The target was a DinB family protein from Membranihabitans.

Target sequence: MIHKYPYRIHKPGHNQFPNHLQPYVKLVETNEGFEALMEGATEFMAMLSVLPPEKMGYSYQRDKWTVQDVLMHMIDTERMFQNRALRISRKESRALSGFDQDKYVKNLPNIVRSIESIRDEYETVRKGTFLLFAGLTKVEMKLQGRVSNYTLTLPSIPFIIAGHEIHHLNILKERYNIQDIHPTSL

Starting minibinder: MSDDDDAQSLRLARRALRYLKRLAKEAGASPEEVARLLAPLRDFLMFVLGIKESAFRKIERED

Predicted structure:
């Protein structure tokens, strides 16, 4: 499937996804969806390469997510959007449910994950996303579905996934002081 | 197997490598720091895209 000739996933217009997802789509510089997934993955992998393992349990404020929580939230969110992409591509007629991200993070298993374990899960999930879209055609790129009270087109999903992870990687850099490539030399 | 799918996978690999180099430049990373980031990215791209290591190393040298 990856060895097949993939089509181009064009960046969606504003009417192809709800306004509350615009801040994520906006962060994606490329106009091609497979490129978006690869650029987001490049940023994620760069972050993991510089992330001190002792920071996994760190939070900058008592009621904020830990670094591990943020990483797992990005992976969980991709799994949710994978499921939405699958169901839209199969022309699911019922509205797809939303999800409560705070509840999902609150209910993460109470274990410490190694960076390697998180990397392995991230890579596996991202490959699943890539293979899912590589197994579609430009015919499916005209499909849309309802999610809760809004409409979502299939081509918007790679951009939402990539933009959402870039957003959280920026939070890790800015609020958690995690450098993405070049650790502070002090 | 060596067809247009390989060309598309190589296109995506080139794009990811250029993006990494841009991130490294913006962060002021040394060549040694870039090299340490390169191996995990290469492994990931080989895993996801199914490209050969030799093809990826050729792309690395194009810059």
């Amino acid at each position: 499937m990856i060895h097949k000739y993939p089509y181009r996933i064009h960046k969606p217009g504003h009417n192809q996804f709800p306004n509350h997802l615009q801040p994520y789509v906006k962060l994606v510089e490329t106009n091609e969806g497979f490129e978006a997934l690869m650029e987001g993955a490049t940023e994620f992998m760069a972050m993991l390469s510089v992330l001190p393992p002792e920071k996994m349990g760190y939070s900058y404020q008592r009621d904020k997510w830990t670094v591990q929580d943020v990483l797992m939230h990005m992976i969980d969110t991709e799994r949710m959007f994978q499921n939405r992409a699958l169901r839209i591509s199969r022309k699911e007629s019922r509205a797809l449910s939303g999800f409560d991200q705070d509840k999902y993070v609150k209910n993460l298993p109470n274990i410490v994950r190694s960076i390697e374990s998180i990397r392995d899960e991230y890579e596996t999930v991202r490959k699943g996303t890539f293979l899912l879209f590589a197994g579609l055609t430009k015919v499916e790129m005209k499909l849309q579905g309802r999610v809760s009270n809004y409409t979502l087109t299939l081509p918007s999903i790679p951009f939402i996934i990539a933009g959402h992870e870039i957003h959280h990687l920026n939070i890790l850099k800015e609020r958690y002081n995690i450098q993405d490539i070049h650790p502070t030399s002090l | 197997m060596s067809d247009d799918d390989d060309a598309q996978s190589l296109r995506l690999a080139r794009r990811a490598l250029r993006y990494l180099k841009r991130l490294a430049k913006e962060a002021g990373a040394s060549p040694e720091e870039v090299a340490r980031l390169l191996a995990p990215l290469r492994d990931f791209l080989m895993f996801v895209l199914g490209i050969k290591e030799s093809a990826f190393r050729k792309i690395e040298r194009e810059d």

All the structures and outcomes here were predicted by computation, and none was measured.

## Candidate 1

A quick pass on L12R, A16S, A24L and L37M predicted much weaker binding than the starting design, our baseline. Binder L12, on helix 1, had rested against target F34, E35 and M38. Arginine formed salt bridges with E35 and E39 but gave up the greasy partners. Binder position 16 traded target M38 for T42, positions 24 and 37 left I181, and the binder settled differently. Lost hydrophobic contact was a plausible cost, though no swap could be blamed individually.

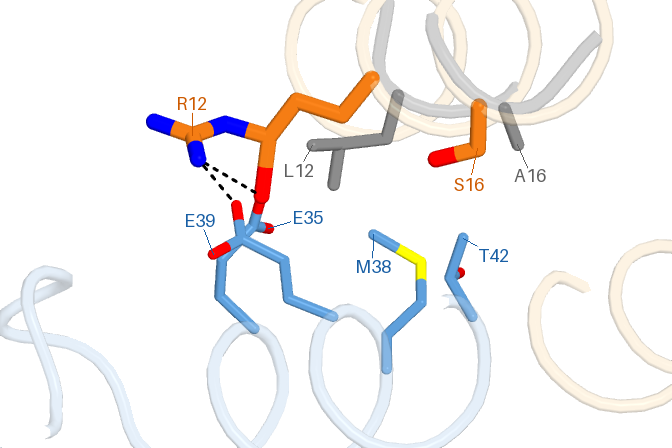
L12R and A16S near target E35, M38, E39 and T42, with the old binder laid onto the new pose, old side chains gray, new ones orange and target residues blue. In every panel, a dashed line is a polar contact in that particular model; the text follows the consensus of the predictions, so the two can differ.

## Candidate 2

Within the binder, Q8E, R11Q, L23W and L37F together decreased predicted affinity. Binder E8 gained a salt bridge with target R8, while Q11 lost the arginine's bridges to E32 and E35. The bulky W23 and F37 found new partners around target A46. But the binder moved, and its L12 lost target F34, so the new contacts may have displaced better ones.

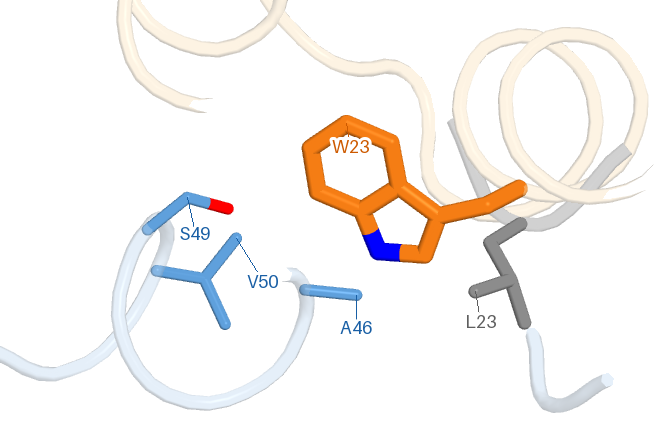
L23W near target A46, S49 and V50, with the old binder laid onto the new pose.

## Candidate 3

Versus the baseline, the variant with Y19V, L23S, E33I and L37D was predicted to be the weaker binder. Valine at binder position 19 still reached target T42 and E43 but could not make the tyrosine's hydrogen bond to E43. S23 only grazed the surface, I33 lost a hydrogen bond to target H182, and D37 put a charge where leucine had met target I181. Any of these could have contributed.

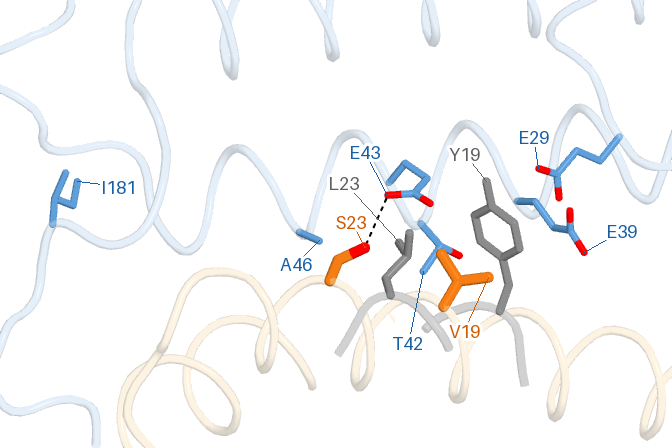
Y19V and L23S near target E39, T42, E43 and A46.

## Candidate 4

R15K on its own looked binding-neutral in the prediction. The binder's arginine had bridged to target E35 and E39, and lysine kept only E35. The E39 bridge thus appeared dispensable, but a tie left the baseline in place.

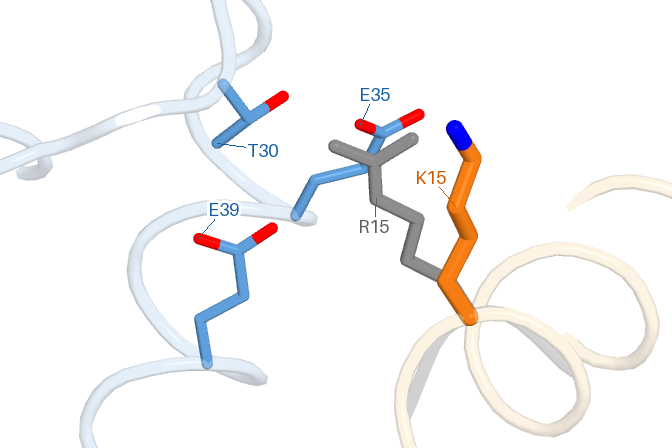
R15K near target T30, E35 and E39.

## Candidate 5

The A27V swap in the binder decreased its computed affinity. Alanine had just brushed target D180, I181 and H182, whereas valine leaned on H182 and added a backbone hydrogen bond. Elsewhere, binder D5 lost contact with target K4, and Y19 no longer lay against E43. A local gain may have been paid for further along the interface.

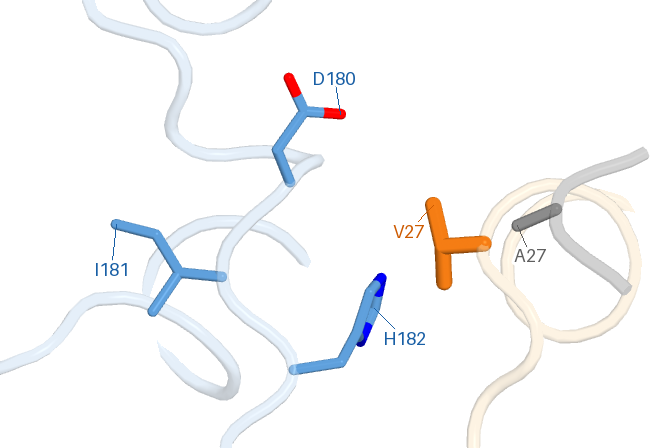
A27V near target D180, I181 and H182.

## Candidate 6

Against the baseline, F47D was probably the stronger binder, according to the prediction. On binder helix 2, phenylalanine had lain against target E123 and K127, both charged. Aspartate stayed against K127 and formed a salt bridge with it, while the position's backbone hydrogen bond moved from K127 to target H3. A complementary charge apparently suited this spot better than an aromatic ring, and F47D entered the baseline.

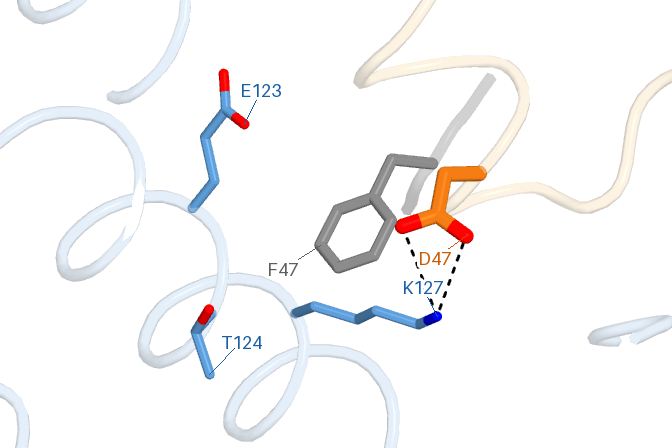
F47D near target E123, T124 and K127.

## Candidate 7

A first look at A29P suggested a drop in predicted binding. This residue, in the loop after binder helix 1, went from grazing target I181 and H182 to having no lasting partner. Binder R22 also lost its salt bridge to target E29. Proline restricts the backbone and may have disturbed how the loop placed the helices.

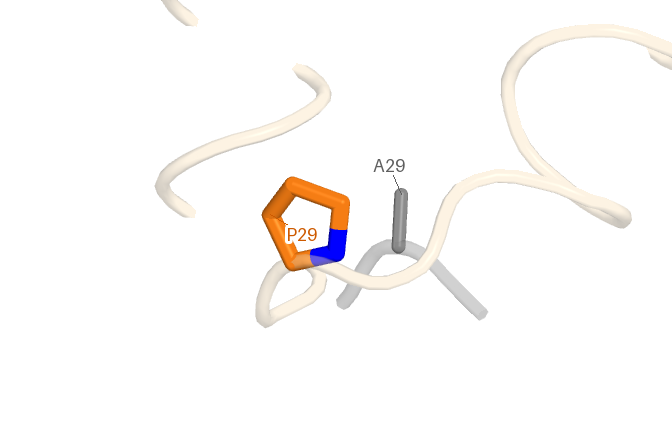
A29P, with the old binder laid onto the new pose and no target residue close enough to draw.

## Candidate 8

Together, D6E, Q8F, S9A and R15K left the binder's modelled affinity about the same. Binder F8 extended the glutamine's contact with target Y5 to R8 and F34, while E6 and A9 remained marginal. K15 again lacked the bridge to target E39, and binder R11 lost its bridge to E32. Gains and losses may have cancelled, and the baseline stood.

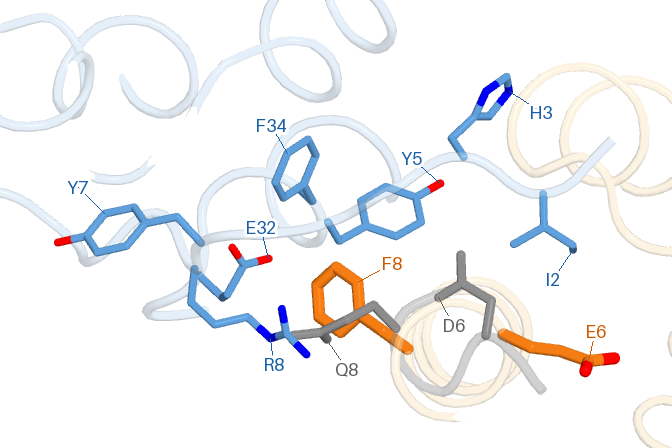
Q8F and D6E near target I2, Y5, R8 and F34.

## Candidate 9

Next to the baseline, the variant with A27P, L37K, P40D and V48T was expected to bind far more weakly. No reliable bound arrangement emerged, so the new contacts could not be read. Binder A27 and L37 had touched target I181, and V48 had sat against K127 and F130. A proline in a helix, added charges and a polar replacement for valine were all possible causes.

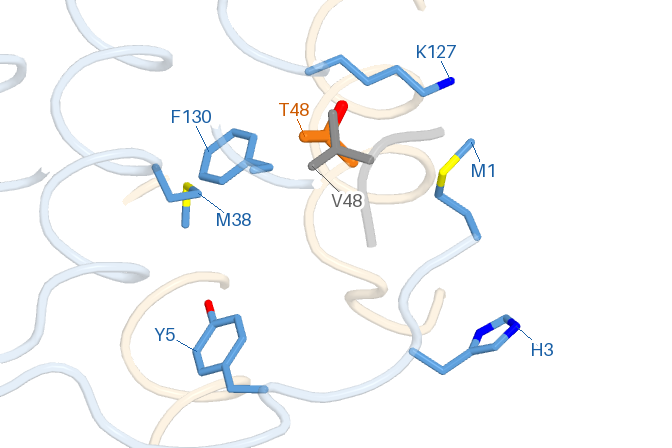
V48T near target Y5, M38, K127 and F130.

## Candidate 10

A quick pass on M1F predicted little change in binding. Neither methionine nor phenylalanine at the binder's N-terminus held on to the target, so the ring apparently had nothing to offer there. The swap was not kept.

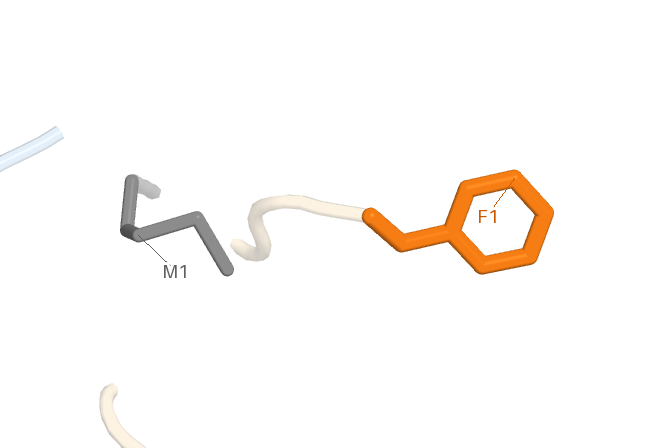
M1F, with the old binder laid onto the new pose and no target residue close enough to draw.

## Candidate 11

Within the binder, A16K decreased predicted affinity. The small alanine had nestled against target M38. Lysine instead met T42 and formed a salt bridge with E43, but it also approached the like-charged target K173, and the binder was repositioned. The serine in candidate 1 had also left M38, suggesting that this position preferred something small and nonpolar.

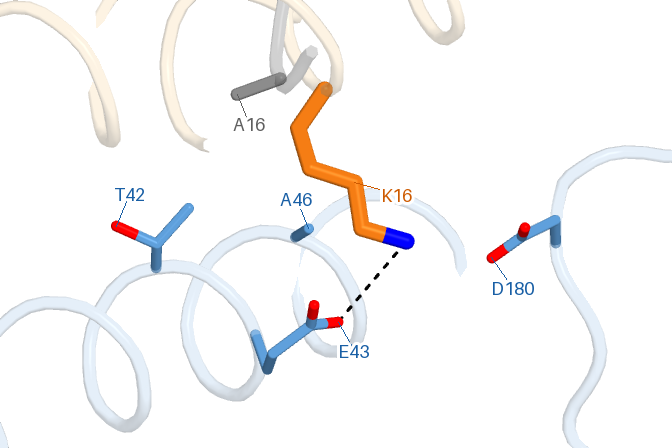
A16K near target T42, E43, A46 and D180, with the old binder laid onto the new pose.

## Candidate 12

Versus the baseline, E33G came out of the computation as an equally good binder. Removing this helix 2 side chain erased the hydrogen bond to target H182, which evidently contributed little. The baseline kept its glutamate.

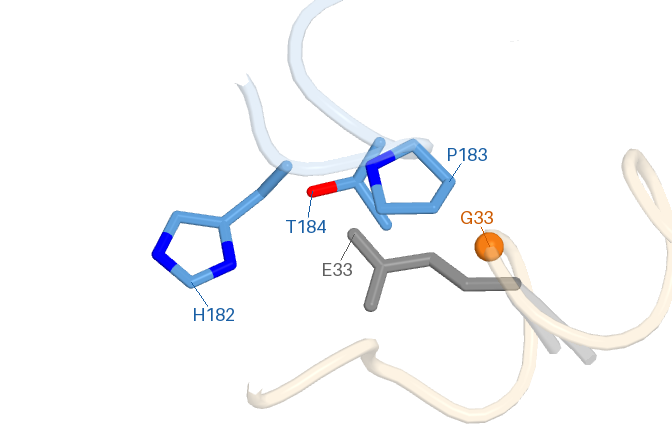
E33G near target H182, P183 and T184.

## Candidate 13

The set of D6H, R15K, R22L and L37F was predicted to hurt binding badly. Binder H6 picked up target I2, and F37 kept I181 while adding S49. However, L22 lost the salt bridge to target E29, and K15 the one to E39. R15K alone had been neutral, which pointed toward the other swaps or the combination, but these modest contact changes did not explain so large a drop.

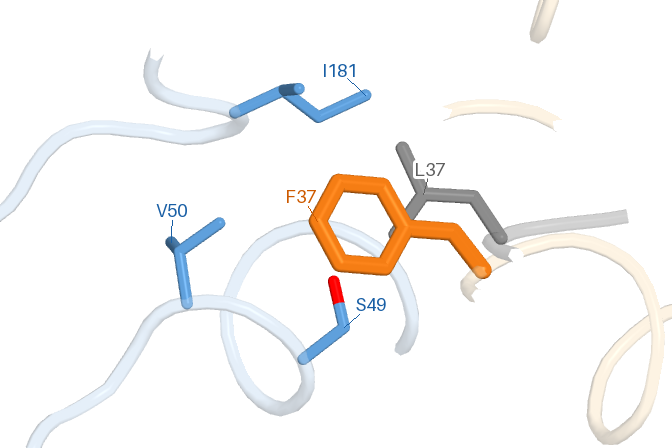
L37F near target S49, V50 and I181.

## Candidate 14

Within the binder, D4E, D5A, L20A and I59M together increased computed affinity. Binder positions 4, 5 and 59 had no persistent target partner before or after, and shrinking L20 loosened its contact with target T42. Meanwhile, binder L37 and P40 gained contact with target M45, and F44 with M38. Perhaps the smaller residue let helix 2 settle against these methionines, though no swap was tested alone. All four were carried forward.

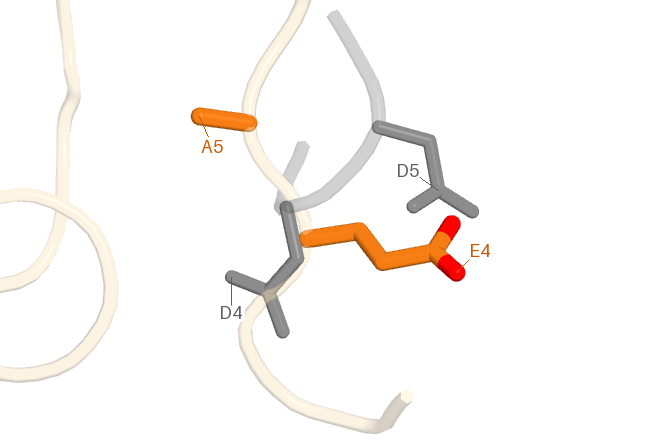
D5A and D4E, with the old binder laid onto the new pose and no target residue close enough to draw.

## Candidate 15

Compared with that baseline, A29F was predicted to be the stronger binder. Alanine in the binder's loop had only skimmed target I181, while phenylalanine lay across A46 and V50. Binder R36 also gained target S49, and V48 gained M38. Unlike the earlier proline, the ring reached a nonpolar patch, and covering it was the likely benefit. A29F joined the baseline.

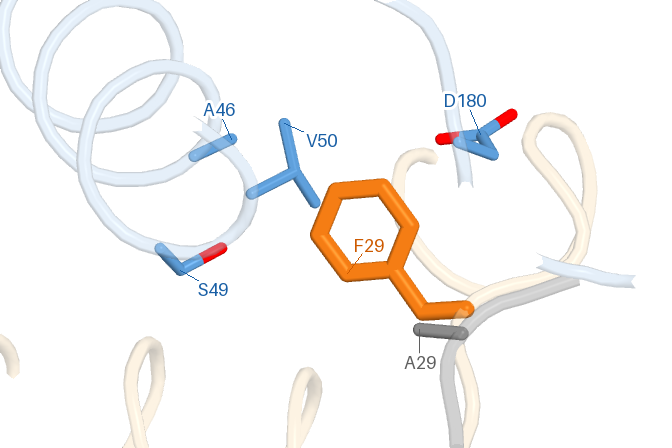
A29F near target A46, S49, V50 and D180.

## Candidate 16

A quick pass on M1E, L12I, S30D and F44T predicted weaker binding. Binder E1 and D30 stayed clear of the target. Binder L12 had touched target Y5, F34, E35 and F130, but isoleucine met only the acidic E32 and E35. Binder F44 had spanned target M38, A41, M45, E123 and R126, whereas threonine landed on K127 and F130 as the binder slid. Losing these hydrophobic anchors was the likeliest explanation, though their effects could not be separated.

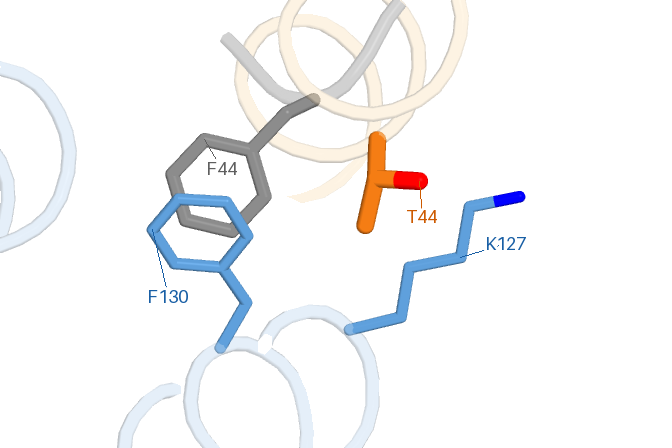
F44T near target K127 and F130, with the old binder laid onto the new pose.

## Candidate 17

Within the binder, M1Y, Q8F, Y19S and E33T left predicted affinity essentially unaltered. Binder Y1 found no partner, while F8 met target P6 and F34. S19 gave up the tyrosine's contacts with target T42 and E43 but hydrogen-bonded to E39, and T33 left V50 for S49 and a hydrogen bond to D180. The new contacts may have offset the lost ones, and the baseline stayed.

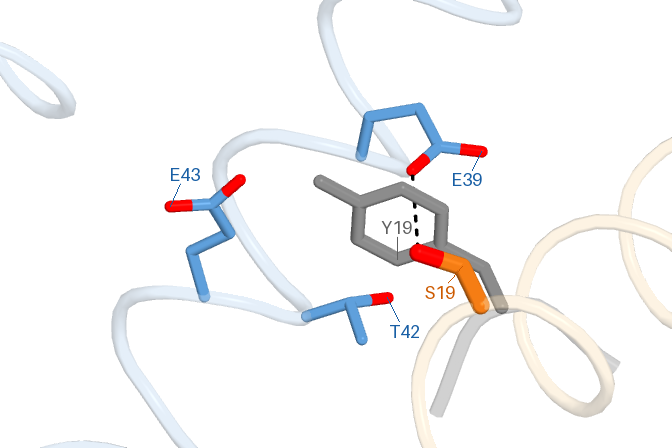
Y19S near target E39, T42 and E43.

## The final design

The best design overall was candidate 15, which carried D4E, D5A, L20A, A29F, F47D and I59M. It was predicted to bind far better than the start, with a confidently modelled interface.

Final sequence: MSDEADAQSLRLARRALRYAKRLAKEAGFSPEEVARLLAPLRDFLMDVLGIKESAFRKMERED

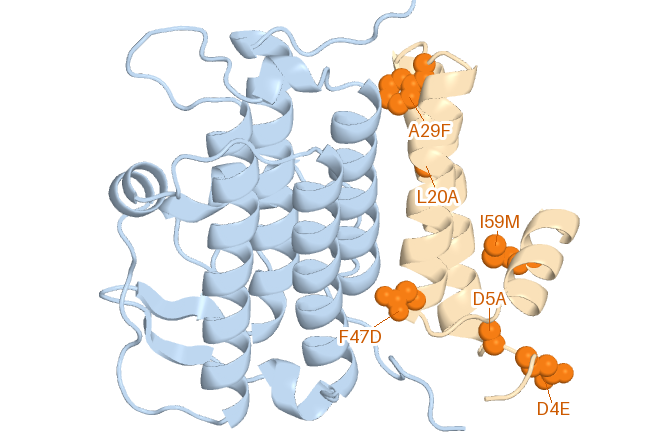
The whole final complex, with the target pale blue, the binder pale orange and side chains that differ from the start as orange spheres.

## What this target wanted

The predictions favored a hydrophobic core. Binder L12 met target Y5, F34 and F130, F44 covered M38, A41 and M45, and V48 and L49 shared F130. Binder L37 and L41 lay against target M45. Every candidate that replaced L12, L37, F44 or V48 fared worse, although always with other swaps present.

The clearest single lessons were an acidic side chain at binder position 47, facing target K127, and an aromatic one at position 29, over target A46 and V50. Positive side chains at binder positions 11 and 15 paired with target E35, and lysine served about as well as arginine at 15. Binder Y19 hydrogen-bonded to target E43, though serine was tolerated there in one combination.

The predictions also favored keeping alanine at binder positions 16 and 27 and avoiding proline at 29. Above all, they argued against adding a salt bridge or a bulky group at the price of moving the binder off its hydrophobic footing.